# Fitting a minibinder to a RelE/ParE family toxin

A tryptophan sat in the middle of the target site, on a helical surface of hydrophobic and acidic side chains. The target was a RelE/ParE family toxin from a type II toxin-antitoxin system of Alteromonadaceae.

Target sequence: MPEFWLSPKAEQDLESIWVYSFEHWGLVKADQYIDSLFSAFNELANSSKLAISCDHIRVGYRFCREGKHVIYFKITDYGITITRILHERMLPSIHL

Starting minibinder, 64 residues: MDYNYIKIARILLRALKRVKKKGSKISQKKLKEAAKYMLKIFKKWYKNNEVVKKLKKELKKILK

In silico complex, binder last:
Amino acid sequence: MPEFWLSPKAEQDLESIWVYSFEHWGLVKADQYIDSLFSAFNELANSSKLAISCDHIRVGYRFCREGKHVIYFKITDYGITITRILHERMLPSIHL
Amino acid sequence: MDYNYIKIARILLRALKRVKKKGSKISQKKLKEAAKYMLKIFKKWYKNNEVVKKLKKELKKILK
């Protein structure tokens, strides 16, 4: 079964996203948003059609947009590793 | 057992602890509501899981 794994930085990104969402939009919206991100991770682990290469920034990286964030990941033998989850307004060349 | 659900639960608990530590922008009532909601979700996911039992104990410390 294909799986996704989270890097330590991606875990911190999720933590920060939940905190921000909870503080500004409340519990229900924060939970729904985190759930949508995890659904996207599973979809990416099972399908490459949502992925766009970002080899021009870092070789072997792909990305997919979900809500207000861009999910950066690498493909592995057993699925994917999520490396970062950056807000859509952040420049990947600086933050990757 | 799905290791990703345990990881999610730990991330959410850490995030809630960060909100509690910051304190001043979120009322204790809202913090309590969030902790109770997480406890309900953890019970639904893993009734008899020992890791979830430990996470529930940490959550109850936030509620006290």

The binder's first helix laid Leu12, Ala15 and Leu16 against that tryptophan, Trp18, and paired basic side chains with target Glu11, Glu15 and Glu23. Its second helix met target Trp18, Phe22, Leu27 and Asp31. All structures and outcomes described here were computed, and none was measured experimentally.

## Round 1: K7E/E33D/A34E

After K7E/E33D/A34E, the binder was predicted to hold the target more loosely than the starting design did. In the first helix, Lys7 had touched target Leu6 and formed a salt bridge with Glu11. In the second, Glu33 had grazed target Leu27, and Ala34 had rested against Phe22 and Leu27. The variant could not be placed reliably, and the three replacements could not be judged separately.

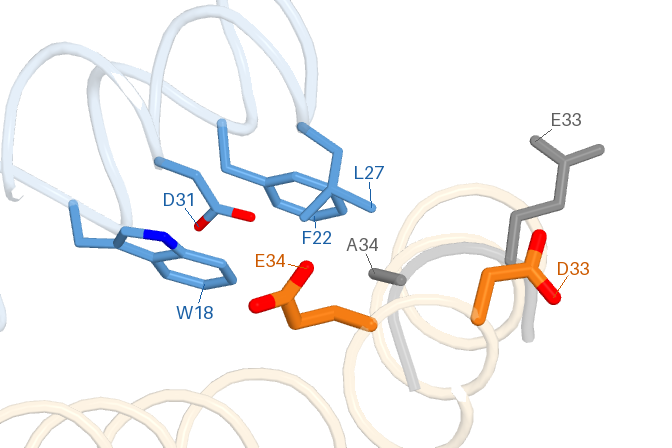
A34E and E33D near target Trp18, Phe22, Leu27 and Asp31, with old side chains gray, new ones orange and target residues blue. Dashes in these pictures mark polar contacts in a single prediction; the text follows the consensus of the predictions, so the two can differ.

## Round 2: I41N

The prediction for I41N was affinity-neutral. Ile41, in the second helix, had only brushed target Asp31, whereas asparagine formed a hydrogen bond to it. Binder Ile26 lost contact with target Glu23, and binder Ala34 with Leu27, perhaps offsetting the gain. The starting design was retained.

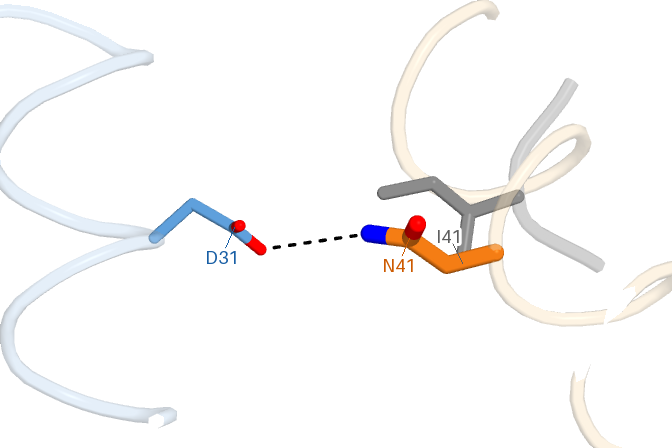
I41N beside target Asp31.

## Round 3: A34E

As a variant of the starting design, A34E alone was a far weaker predicted binder. The alanine's methyl group had fitted against target Phe22 and Leu27, and with glutamate no dependable binding arrangement emerged. A larger, charged group probably could neither fit nor stay hydrated against this hydrophobic patch.

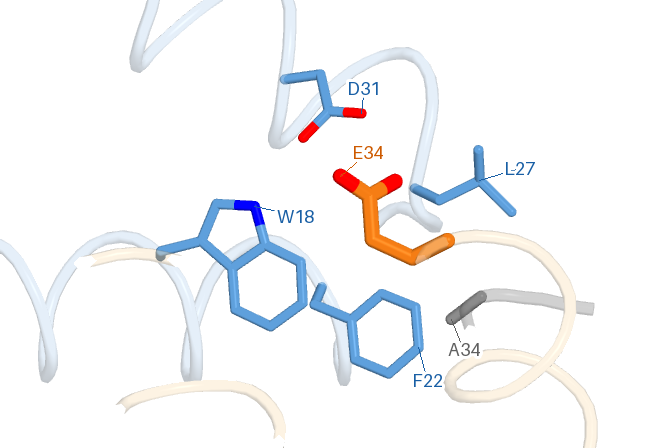
A34E with target Trp18, Phe22, Leu27 and Asp31.

## Round 4: K30V

Applied to the starting design, K30V was computed to disfavor binding. Lys30, in the second helix, had skimmed target Phe22, and valine made only marginal contact with Phe22 and Leu27. Elsewhere the binder gained contacts with target Phe4, Val28 and Ile34 but lost some with Leu6 and Glu15. These mixed shifts did not clearly explain the result.

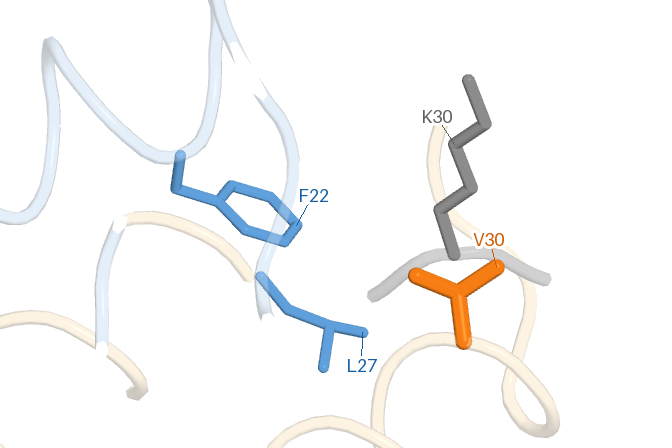
K30V near target Phe22 and Leu27.

## Round 5: R14Y

Within the binder's first helix, R14Y greatly decreased predicted affinity. Arg14 had formed salt bridges with target Glu11 and Glu15, and the tyrosine variant had no trustworthy placement. An uncharged ring presumably could not stand in for a flexible, positive side chain between these carboxylates.

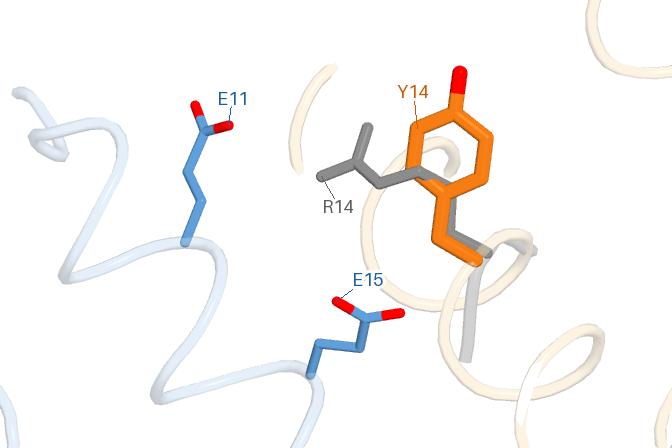
R14Y with target Glu11 and Glu15.

## Round 6: R14H/R18M/K22N

The binder bearing R14H/R18M/K22N underperformed the starting design in predicted binding. The original first-helix residues had made salt bridges to target Glu11, Glu15 and Glu23, and Arg18 had also touched target Val19 and hydrogen-bonded to Ser16. The new complex was too uncertain to interpret. Lost charge pairing was a likely cause, though no single replacement could be blamed.

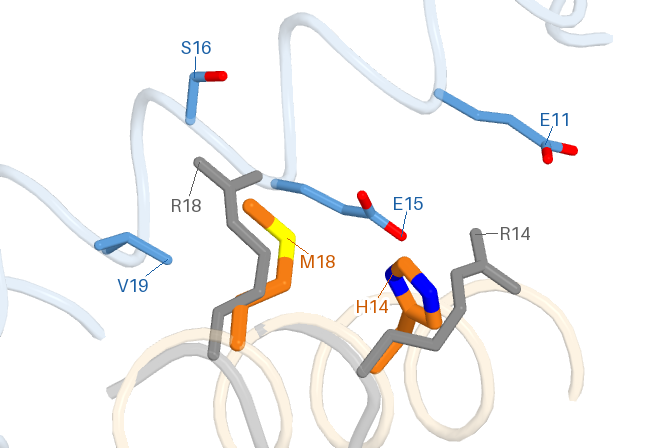
R18M and R14H with target Glu11, Glu15, Ser16 and Val19.

## Round 7: Y37L

After Y37L, the binder was expected to grip the target more loosely than the starting design, still the best design so far. Tyr37, in the second helix, had lain against target Leu27 and Asp31 and hydrogen-bonded to the aspartate. Leucine, shorter and lacking a hydroxyl, kept only the Leu27 contact. New contacts elsewhere, with target Phe38 and the Leu6 backbone, evidently did not compensate.

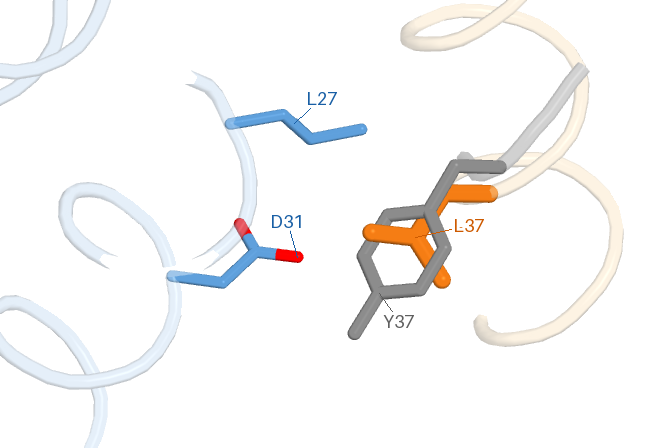
Y37L beside target Leu27 and Asp31.

## Round 8: I8Q

The prediction for I8Q was affinity-enhancing. Ile8, in the first helix, had contacted target Phe38. Glutamine kept that contact, reached Ile34 and hydrogen-bonded to Asp35, while binder Lys7 shifted from target Leu6 to Phe4. Glutamine appeared to suit this boundary, offering methylene groups to the hydrophobic residues and an amide to the acid. This variant became the best design so far.

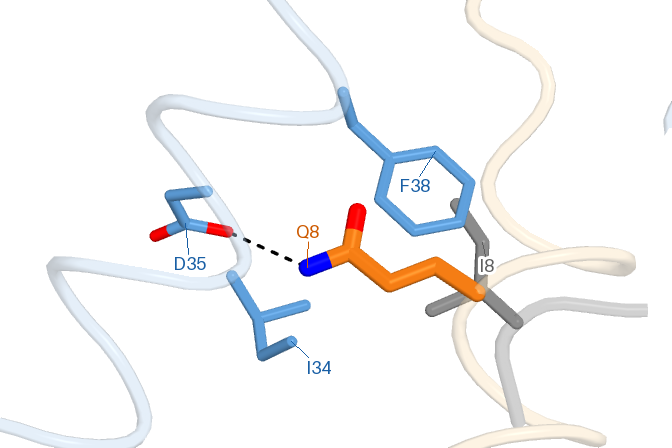
I8Q with target Ile34, Asp35 and Phe38.

## Round 9: A15L

As a variant of the best design so far, A15L was modelled as a much weaker binder. Ala15, in the first helix, had nestled against target Glu15 and Trp18. With leucine, no reliable complex was found, suggesting that the helices approached too closely here to admit a branched side chain.

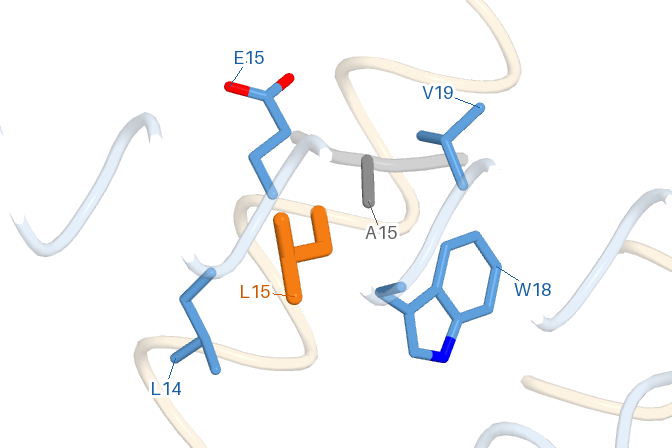
A15L with target Leu14, Glu15, Trp18 and Val19.

## Round 10: I41K

Applied to the I8Q design, I41K was predicted to favor binding. Where isoleucine had scarcely reached target Asp31, lysine lay against it and formed salt bridges with both Asp31 and Asp35. Asparagine here had brought no gain in the starting design, so positive charge and greater reach probably mattered more than polarity alone. I41K was carried forward with I8Q.

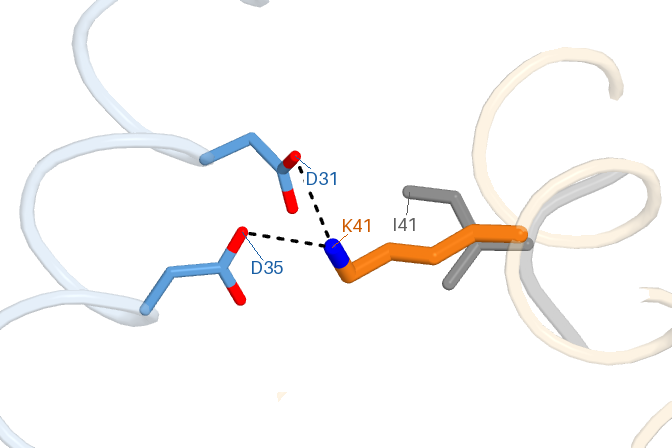
I41K beside target Asp31 and Asp35.

## Round 11: L12K

Within this binder, L12K decreased computed affinity. Leu12, in the first helix, had contacted target Trp18 and Ile34. Lysine kept Ile34 and formed salt bridges with Asp31 and Asp35, but gave up Trp18. Binder Gln8 also lost its Ile34 contact and its hydrogen bond to Asp35. The new charge seemed to compete for acids that already had partners, at the cost of hydrophobic contact.

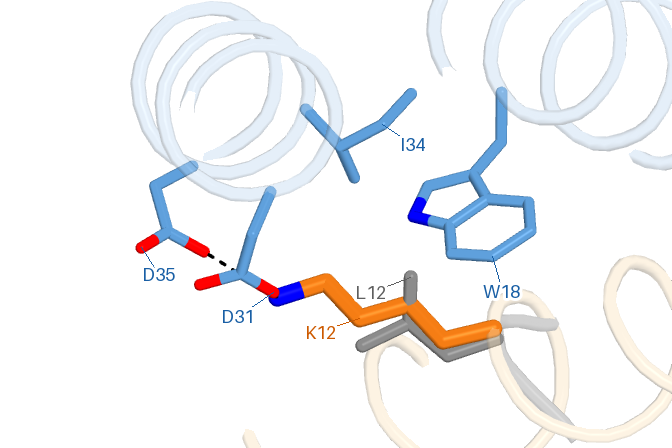
L12K with target Trp18, Asp31, Ile34 and Asp35.

## Round 12: N4M

The binder bearing N4M was predicted to perform like the best design so far. Asn4, in the N-terminal loop, had touched target Phe4 and hydrogen-bonded to Asn42, whereas methionine kept only Phe4. Binder Tyr3 gained contact with target Glu3, while binder Lys7 lost its interactions with Phe4. The changes apparently balanced, and the replacement was not kept.

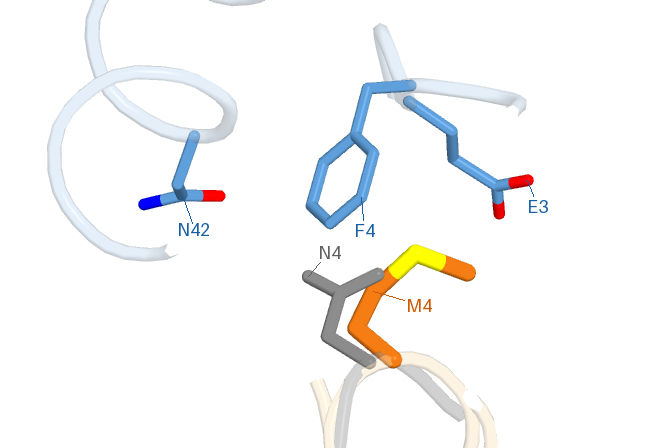
N4M near target Glu3, Phe4 and Asn42.

## Round 13: D2G/L16F/M38Y

After D2G/L16F/M38Y, the binder was predicted to hold the target more tightly than the best design so far. Loop position 2 had no persistent target contact before or after, and Phe16 met target Trp18 as leucine had. In the second helix, Met38 had touched only Trp18, whereas tyrosine contacted target Trp18, Leu27 and Asp31 and hydrogen-bonded to Trp18 and Asp31.

Elsewhere, binder Lys7 gained target Phe38, while some contacts with target Glu15 and Phe22 disappeared, including the salt bridge from binder Arg18. Tyr38 offered a plausible explanation for the gain, but it was never tested alone. All three replacements were carried forward.

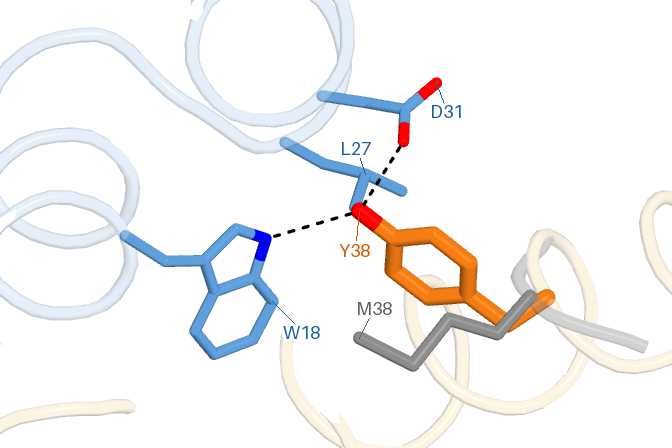
M38Y with target Trp18, Leu27 and Asp31.

## Round 14: L12E

The prediction for L12E was strongly affinity-reducing. Glutamate preserved the leucine's contact with target Trp18 and added Ile34, but brought a negative charge close to Asp31. Binder Ala34 also lost target Phe22. Repulsion probably contributed, and since lysine had also fared poorly, the position appeared to prefer an uncharged, hydrophobic side chain.

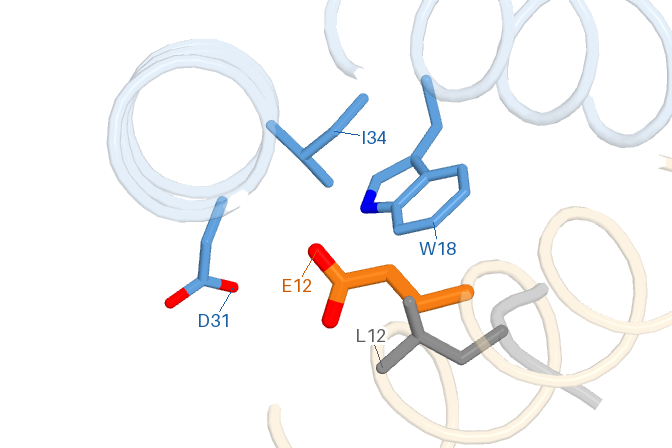
L12E with target Trp18, Asp31 and Ile34.

## Round 15: N4A

As a variant of the best design so far, N4A was predicted to bind about equally well. Asn4 now touched target Phe4 and Phe38. Alanine retained Phe4, and binder Lys7 gained target Leu6. As with methionine, the result suggested a tolerant loop position, and asparagine stayed.

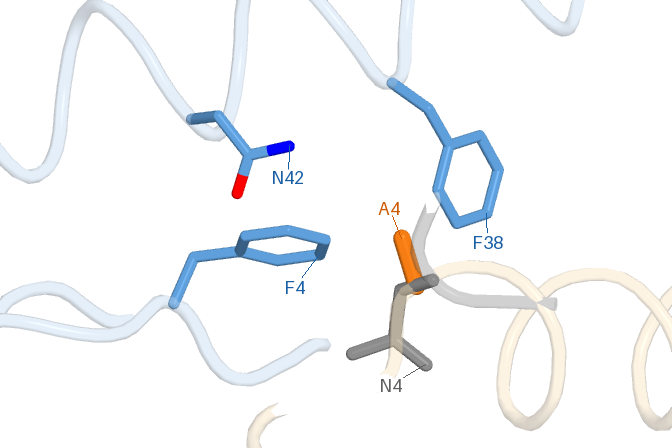
N4A near target Phe4, Phe38 and Asn42.

## Round 16: V52A

Applied to the best design so far, V52A was computed to be binding-neutral. Neither side chain at this third-helix position made lasting contact with the target, which probably explained the indifference. Binder Arg18 regained its salt bridge with target Glu15 without evident benefit, and valine was retained.

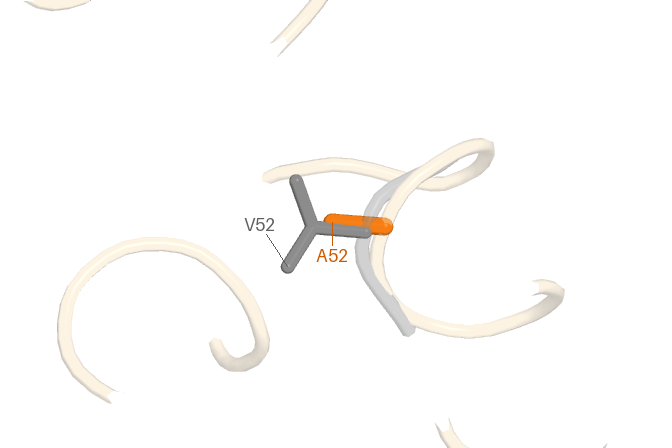
V52A, with no target residue close enough to be drawn.

## Round 17: I11V

Within the binder's first helix, I11V left predicted affinity essentially unchanged. Ile11 had contacted target Glu11, Leu14 and Glu15, and the smaller valine kept the latter two. That similar branched, hydrophobic surface seemed sufficient, but the replacement was not adopted.

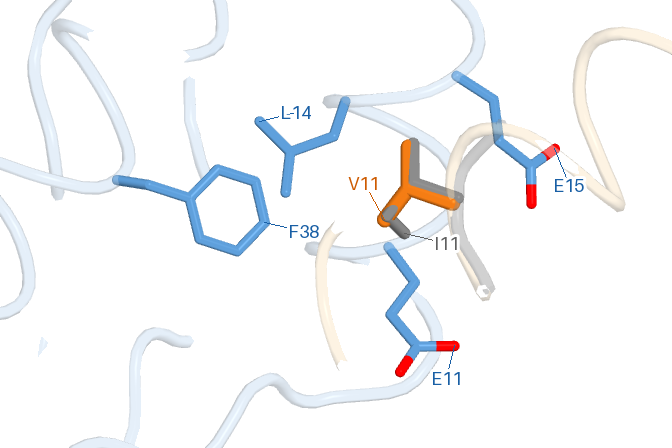
I11V with target Glu11, Leu14, Glu15 and Phe38.

## The final design

The best design overall came from round 13 and carried D2G/I8Q/L16F/M38Y/I41K. Its predicted binding was far better than that of the starting design, and its interface was modelled with confidence.

Final sequence: MGYNYIKQARILLRAFKRVKKKGSKISQKKLKEAAKYYLKKFKKWYKNNEVVKKLKKELKKILK

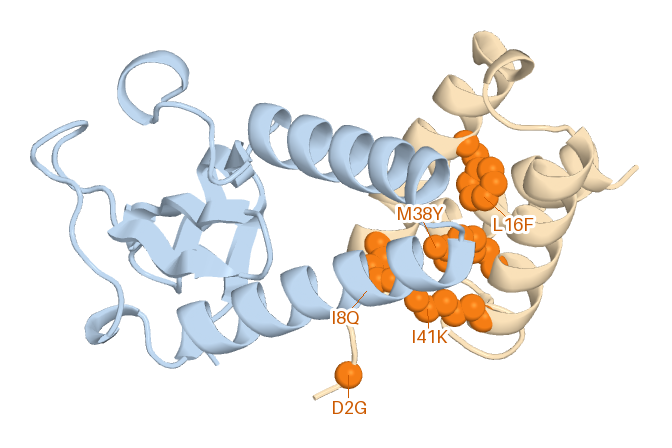
The final complex, with the target pale blue, the binder pale orange and side chains that differ from the start as orange spheres.

## What this target wants from a binder

The predictions favored a hydrophobic center around target Trp18, supplied by binder Leu12, Ala15, Phe16 and Tyr38, although Phe16 and Tyr38 were supported only as part of a combined replacement. Small side chains suited the close approaches at binder position 15 and at position 34, opposite target Phe22 and Leu27.

Around that center, they favored partners for the target's acids. Binder Arg14 supplied positive charge near Glu11 and Glu15. Target Asp31 and Asp35 were served by the hydrogen-bonding side chains of binder Gln8, Tyr37 and Tyr38 and by the long, positive Lys41. Binder positions 4, 11 and 52 tolerated the replacements tried.

The predictions argued against bulk at binder position 15, glutamate at 34, either charge at 12, valine at 30, leucine in place of Tyr37, and stripping the first helix of its basic residues. Added polar groups were favored where they reached the target's aspartates while leaving the hydrophobic center intact.